# Tuning a nanobody against a Methylobacterium DUF6894 protein

The target was a DUF6894 domain-containing protein from Methylobacterium.

Target sequence: MALYFFEVADPEFSIRDFDGTECTDGNAALEEALRTLCEVAADQPEKYNGRPLRIDVLDDSQRNVFSCEIQLTTTVHALNRLRSAA

Starting nanobody, numbered sequentially rather than by an antibody scheme: QVQLVESGGGLVQPGGSLRLSCAASGFIFSLFAMNWVRQPPGKGLEWVSGISSNGGTTTYADSVEGRFTIIRDNDKKMVYLQMTSLKTEDTAVYYCAREKGLTPPGSLETVEVEGQGTQVTVSS

All structures and binding changes here were predicted by computer, not measured in the lab.

## Step 1: L31->I and G56->D

The binder's L31 lay against the target's strand residues F6 and V8, while G56 had no lasting contact. With both swaps, the design outperformed the start in silico and became the running best.

I31 kept V8 and traded F6 for target D17, and the binder's L102 also reached V8. D56 found no steady partner, so isoleucine's shape was the likelier cause, though neither swap was tested alone.

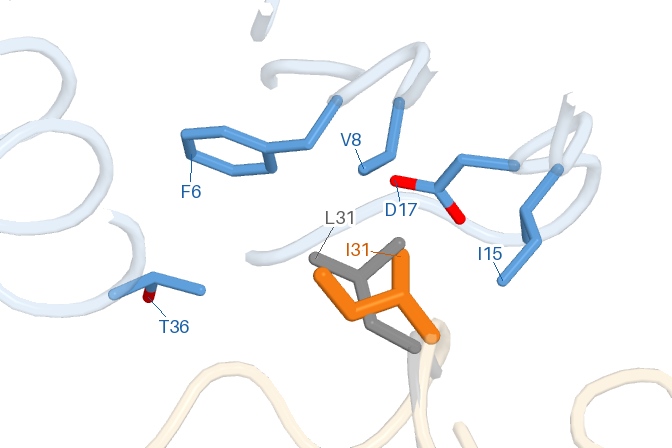
L31->I, with the old side chain gray, the new one orange, and target F6, V8, I15, D17 and T36 blue. Here and below, any dashes link polar atoms that lie close in one sampled model; the text counts only contacts that most of the models share.

## Step 2: I31->L, G101->S and T103->V

The binder's I31 touched target V8 and D17, G101 grazed V40 and Q44, and T103 grazed Q44. This variant was predicted to bind worse than the running best and was dropped.

Leucine returned to target F6 and V8, while S101 only brushed Q44 and V103 brushed K47. Undoing the isoleucine may have hurt, but so might either of the other swaps.

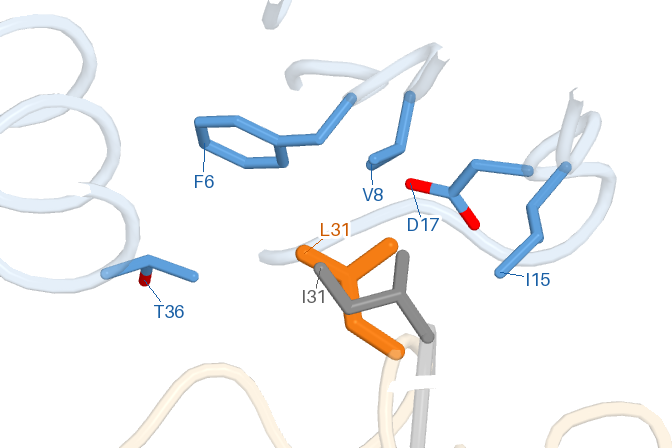
I31->L beside target F6, V8 and D17.

## Step 3: N54->S, K100->L and E112->A

The binder's N54 skimmed target F18. K100 rested on the target's helix residue D43, and E112 held a negative charge near that same aspartate. The trio outperformed the running best in silico and was carried forward.

L100 settled among target V8, F13, I15, V40 and L53, taking over V8 and I15 from the binder's L102. I31 gained target F6, S54 still skimmed F18, and A112 made no steady contact. Burying a leucine and relieving charge repulsion were both plausible benefits.

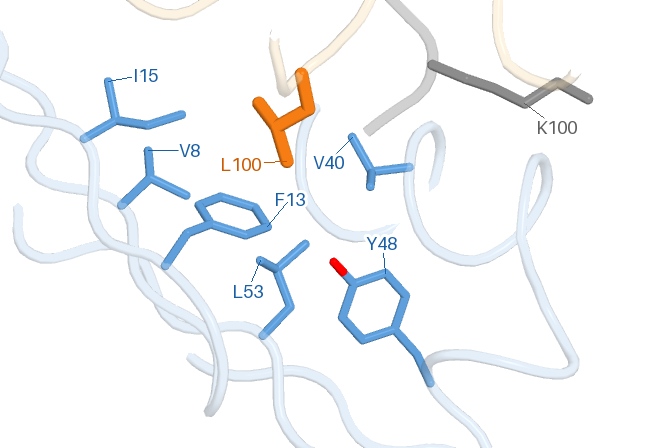
K100->L among target V8, F13, I15, V40 and L53, with the old binder overlaid on the new pose.

## Step 4: S30->R

The binder's S30 formed a hydrogen bond with D17 in a target loop. Arginine here underperformed the running best in silico by a wide margin and was discarded.

The variant could not be placed reliably on the target. Arginine often pairs well with aspartate, but its long side chain probably did not fit where a small hydroxyl had reached D17.

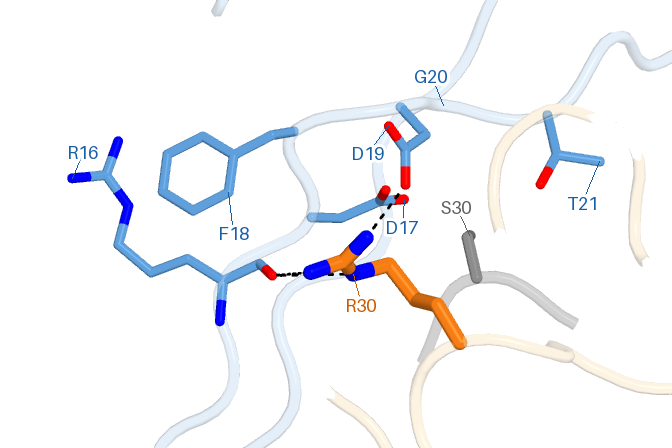
S30->R beside the target stretch from R16 to T21.

## Step 5: S30->Y, R98->D and L100->F

In the running best, S30 bonded to target D17, R98 formed a salt bridge with target E39, and L100 filled the hydrophobic patch. Predicted binding was far worse after these swaps, and none was kept.

No dependable pose emerged. Aspartate at 98 would be expected to repel E39, and either new ring could have crowded its site, so the blame could not be divided.

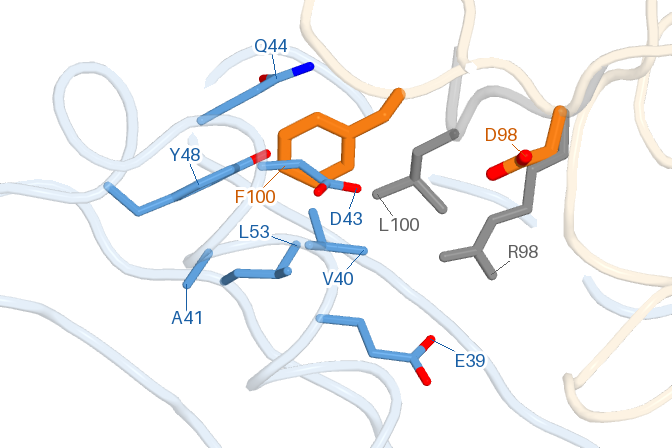
L100->F and R98->D near target E39, V40 and D43, with the variant overlaid on the earlier pose.

## Step 6: I31->L and L100->K

Both swaps restored starting residues. I31 had touched target F6, V8 and D17, and L100 had sat among target V8, F13, I15, V40 and L53. The pair underperformed heavily in silico, leaving the running best in place.

The binder shifted. L31 held only V8, K100 turned to target D43, and L102 picked up target I15. A charged lysine presumably could not stand in for leucine on a greasy surface, although position 31 may have contributed.

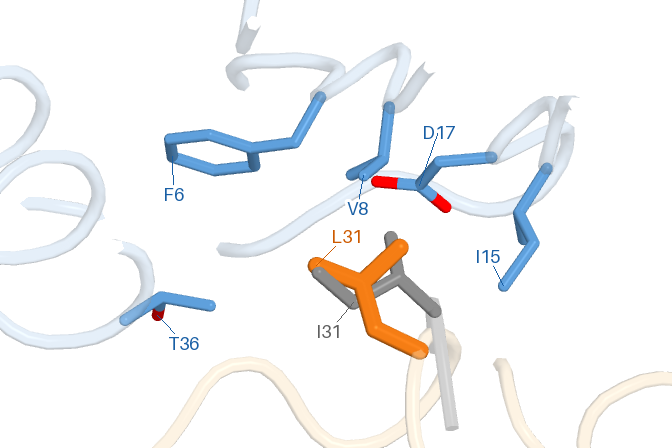
I31->L with target F6, V8, I15 and D17.

## Step 7: I31->L, L100->K and T110->S

The same two reversions, again removing I31 from the target's strand and L100 from its hydrophobic patch, came with a swap at T110, which lightly touched target Q44. The result was predicted to bind far worse than the running best and was set aside.

Its pose was too uncertain to read. The reversions had already done badly together, so this step said little about serine at 110.

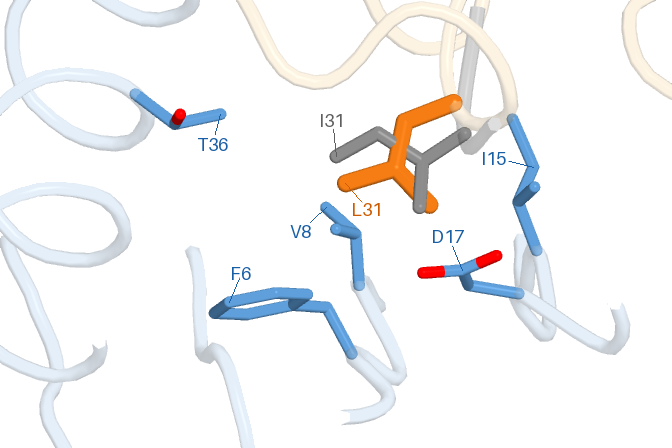
I31->L near target F6, V8, D17 and T36.

## Step 8: S30->L and F32->T

The binder's S30 supplied the hydrogen bond to target D17, and F32 leaned on T36 and V40 of the target's helix. In silico, this combination greatly underperformed the running best and went no further.

There was no trustworthy pose to inspect. Leucine's side chain cannot form hydrogen bonds, and threonine has much less reach than phenylalanine, so two contacts may have gone at once.

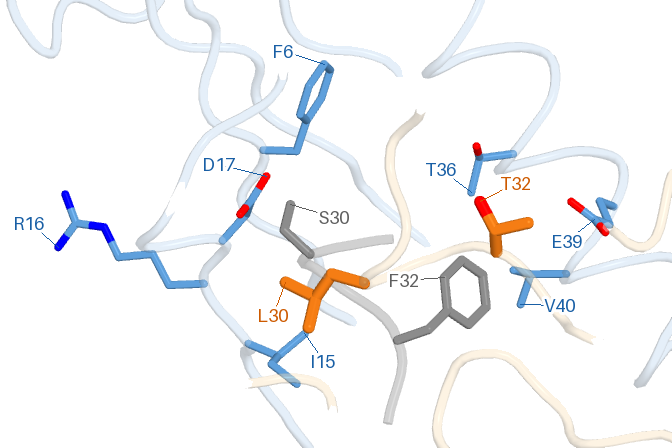
S30->L and F32->T with target D17, T36 and V40.

## Step 9: G26->M, I28->V and L100->F

The binder's G26 had no regular partner, I28 lay against target F6 and E32, and L100 occupied the hydrophobic patch. The variant was predicted to bind much worse, so the running best stood.

In a shifted pose, M26 grazed target E32 and R35, and V28 kept only F6. F100 lay out by target D43, while L102 gained I15. The ring may have been too bulky for the patch, though shortening I28 could also have mattered.

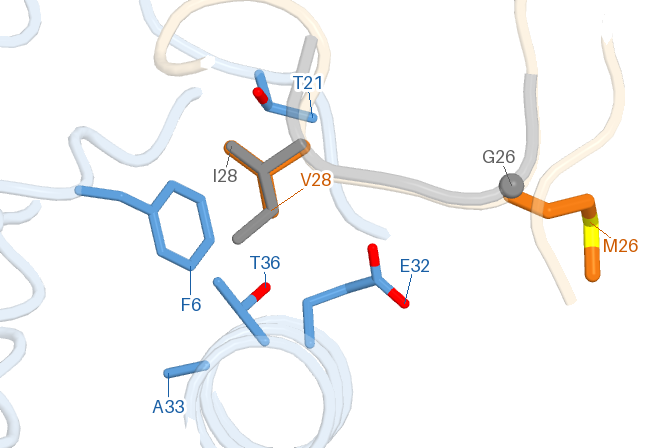
I28->V and G26->M near target F6, E32 and T36.

## Step 10: G26->P and F32->I

The binder's G26 made no steady contact, whereas F32 covered target T36 and V40. These swaps sharply underperformed the running best in silico and were rejected.

The binder moved, and neither new residue held on to the target. R98 switched its salt bridge from target E39 to D43, L100 gave up I15 and V40 and met D43, and I31 gained I15. Losing the ring or stiffening the backbone with proline could have caused the slide.

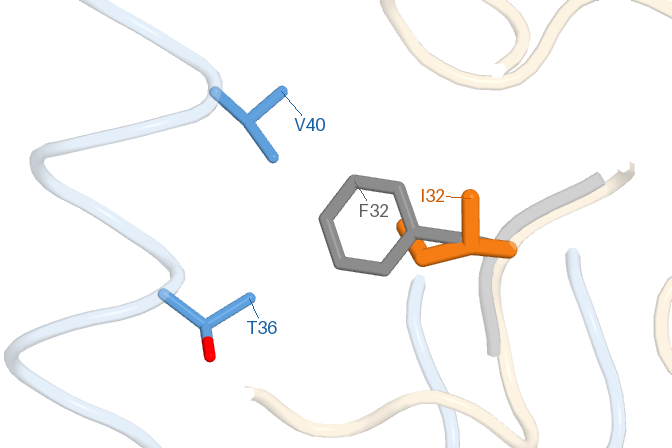
F32->I opposite target T36 and V40.

## Step 11: F32->Y, L100->R and T110->G

Beforehand, F32 rested on target T36 and V40, L100 sat in the hydrophobic patch, and T110 brushed target Q44. Binding was predicted to be worse than for the running best, which was retained.

Y32 only skimmed target T36, E39 and V40, R100 went to D43, and G110 had no stable contact. I31 traded target F6 for I15, and L102 gained I15 and V40. Making two hydrophobic side chains more polar probably cost more than this rearrangement recovered.

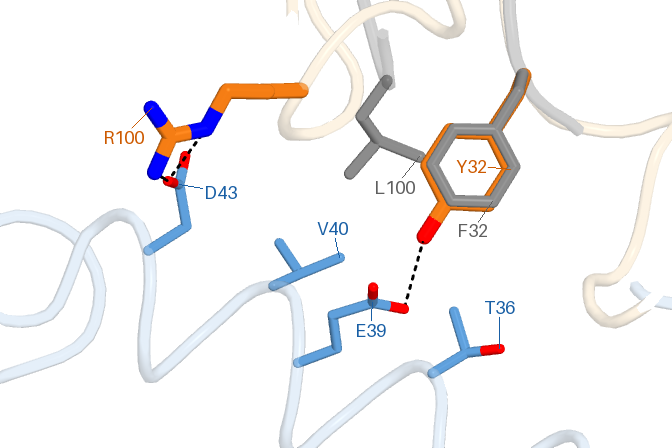
L100->R and F32->Y near target T36, E39, V40 and D43, with the old binder overlaid on the new pose.

## Step 12: G101->S

The binder's G101 had no consistent contact with the target. Serine, this time on its own, was predicted to bind better and joined the running best.

S101 merely grazed target Q44, but its neighbors rearranged. L100 left the hydrophobic patch for target D43, while L102 added V8 and A9 and now lay across target V8, A9, D10, F13 and L53. Serine is less flexible than glycine and may have favored a loop shape that seated L102 more fully.

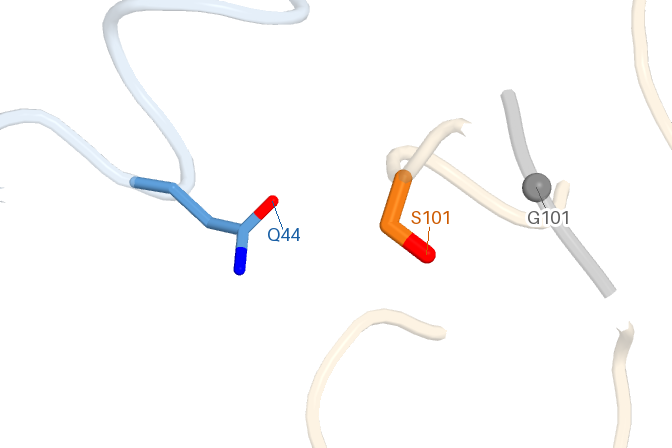
G101->S beside target Q44, with the old binder overlaid on the new pose.

## Step 13: R98->Y, L102->Y and P104->H

The binder's R98 paired with target E39, L102 covered the patch around target V8 and F13, and P104 lightly met F13. The triple swap underperformed the running best severely in silico and was abandoned.

No reliable arrangement was found. Tyrosine at 98 could not preserve the salt bridge, tyrosine at 102 may have been too large, and removing proline may have loosened the loop.

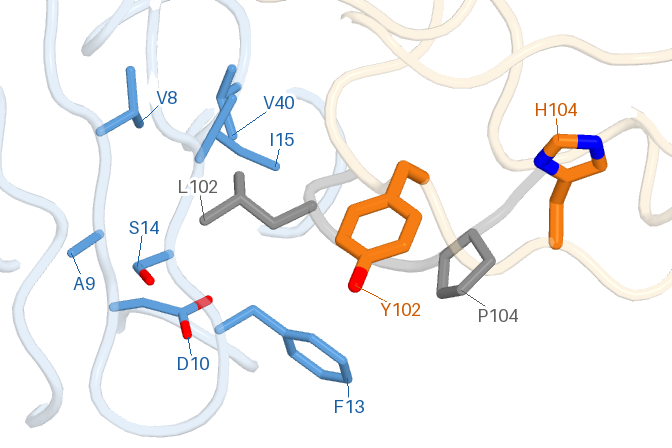
L102->Y and P104->H near target V8, A9, D10 and F13, with the variant overlaid on the earlier pose.

## Step 14: S54->N and L100->K

The binder's S54 made glancing contact with target F18, and L100 now rested on target D43. With the starting residues restored, the design was predicted to bind far worse than the running best and was not kept.

Both positions retained their partners, but I31 lost target F6, and L102 lost A9 and D10 while gaining V40. Lysine beside aspartate looks attractive on paper, yet leucine may have been better at holding its neighbors in place. An effect from position 54 could not be excluded.

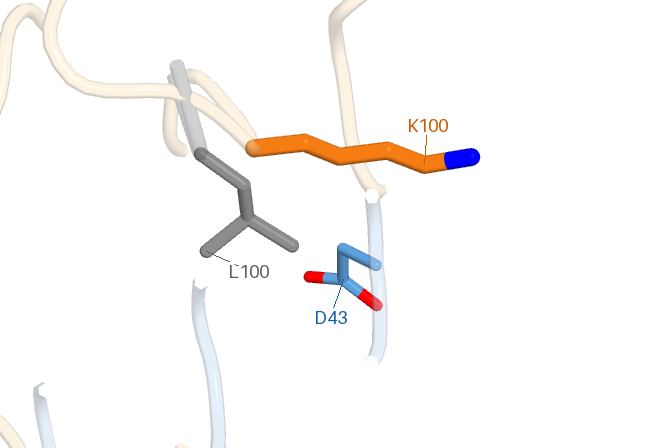
L100->K next to target D43.

## Step 15: T110->N

In the running best, T110 sat against target Q44. Asparagine underperformed in silico, so threonine stayed.

N110 made only faint contact with target D43, and the binder's L102 lost target A9 and L53. The longer amide side chain seemed a poorer fit here, with effects that spread along the loop.

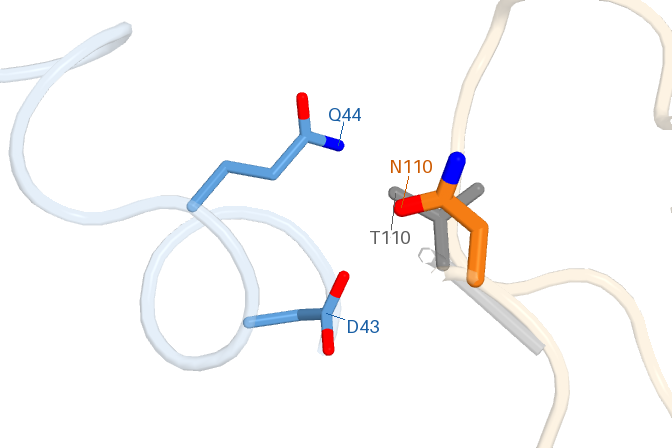
T110->N beside target D43 and Q44.

## Step 16: S30->Y, I31->L and L100->Y

The binder's S30 bonded to target D17, I31 touched F6, V8 and D17, and L100 lay on D43. The running best remained, as this variant was predicted to bind far worse.

It had no well-defined pose. As in every earlier step that enlarged S30, crowding near D17 was a plausible cause, although the other swaps could have added to it.

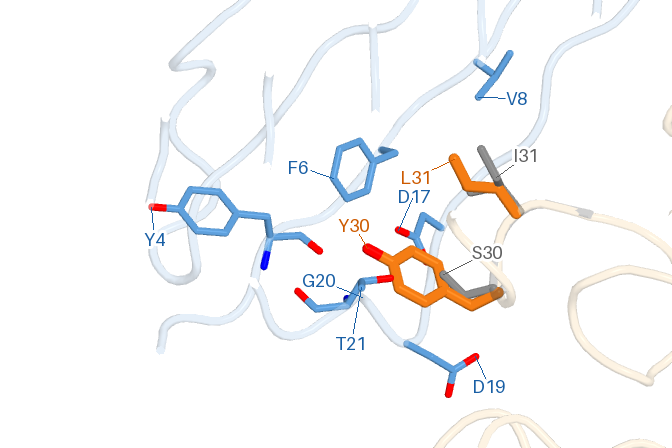
I31->L and S30->Y near target F6, V8 and D17, with the variant overlaid on the earlier pose.

## Step 17: F32->L

The binder's F32, lying on target T36 and V40, was now swapped alone. Leucine underperformed the running best in silico and was dropped.

L32 made no lasting contact, although T110 picked up target D43. Hydrophobic character alone was apparently not enough, and the ring's reach probably helped it meet the helix.

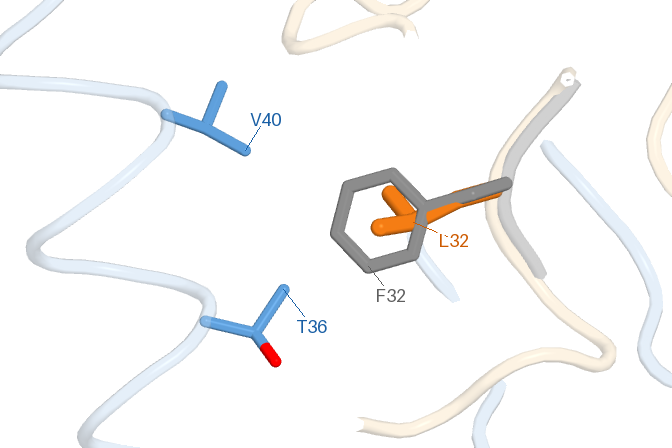
F32->L opposite target T36 and V40.

## Step 18: T110->S

This swap removed a methyl group from the binder's T110, which rested against target Q44, while keeping its hydroxyl. The design was predicted to bind better and became the running best.

S110 formed hydrogen bonds with both D43 and Q44 on the target. Without the methyl, the residue probably had more freedom to line up with these polar partners.

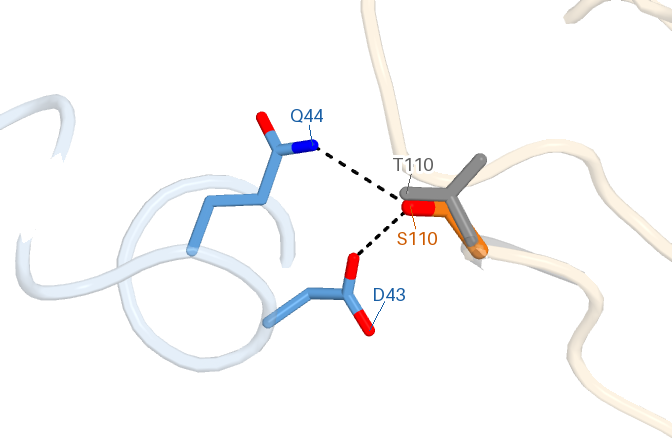
T110->S beside target D43 and Q44.

## Step 19: L102->I

The binder's L102 spanned target V8, A9, D10, F13 and L53. Its isomer isoleucine underperformed the running best in silico by a large margin and was discarded.

I102 had no steady hold on the target. L100 moved from target D43 to F13 and I15, T103 lost F13, and S110 lost its bond to D43. Branching closer to the backbone likely kept the side chain from seating and disturbed the surrounding loop.

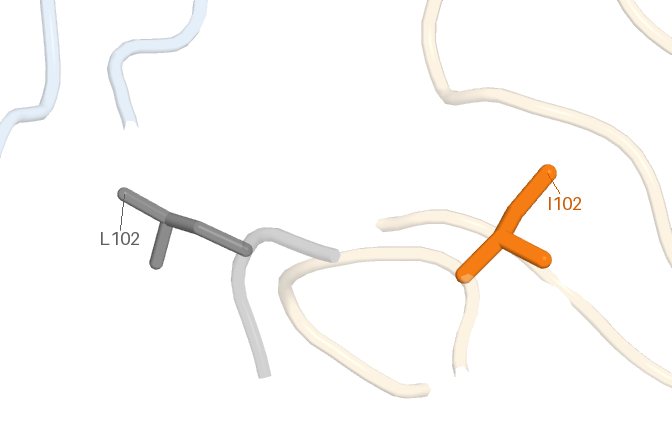
L102->I, with the old binder overlaid on the new pose.

## What this target wants from a binder

The overall best design came from step 18 and was predicted to bind far better than the start, with a confidently modelled interface. It carried L31->I, N54->S, G56->D, K100->L, G101->S, T110->S and E112->A.

Final sequence: QVQLVESGGGLVQPGGSLRLSCAASGFIFSIFAMNWVRQPPGKGLEWVSGISSSGDTTTYADSVEGRFTIIRDNDKKMVYLQMTSLKTEDTAVYYCARELSLTPPGSLESVAVEGQGTQVTVSS

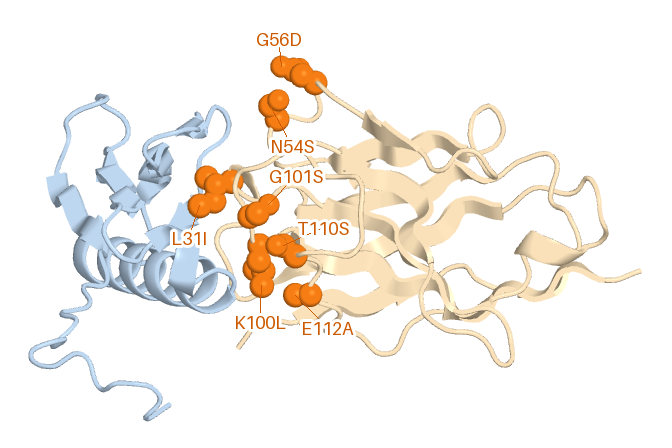
The final complex, with the target pale blue, the binder pale orange, and side chains changed from the start as orange spheres.

The predictions favored precisely shaped hydrophobic side chains over the target's strands and neighboring helix. Single swaps supported leucine at binder position 102, on the patch around target V8, F13 and L53, and phenylalanine at 32, against target T36. Isoleucines at 28 and 31, near target F6, and leucine at 100 also appeared preferred, though only from combined swaps.

At the polar edges, the predictions favored serine: at 30 to bond with target D17, at 110 to bond with target D43 and Q44, and at 101, probably to shape the loop. The binder's R98 kept its salt bridge to target E39 but was never changed alone, and N74's hydrogen bond to target D19 went untested. The separate value of S54, D56 and A112 remained unknown.

The clearest things to avoid in silico were arginine at 30 and isoleucine at 102, followed by leucine at 32 and asparagine at 110. Combinations that put other large residues at 30, replaced R98, or made 100 charged or aromatic were also predicted to bind worse. Despite the target's acidic surface, no variant that introduced a lysine or arginine improved predicted binding, which suggested that fit mattered more than added positive charge.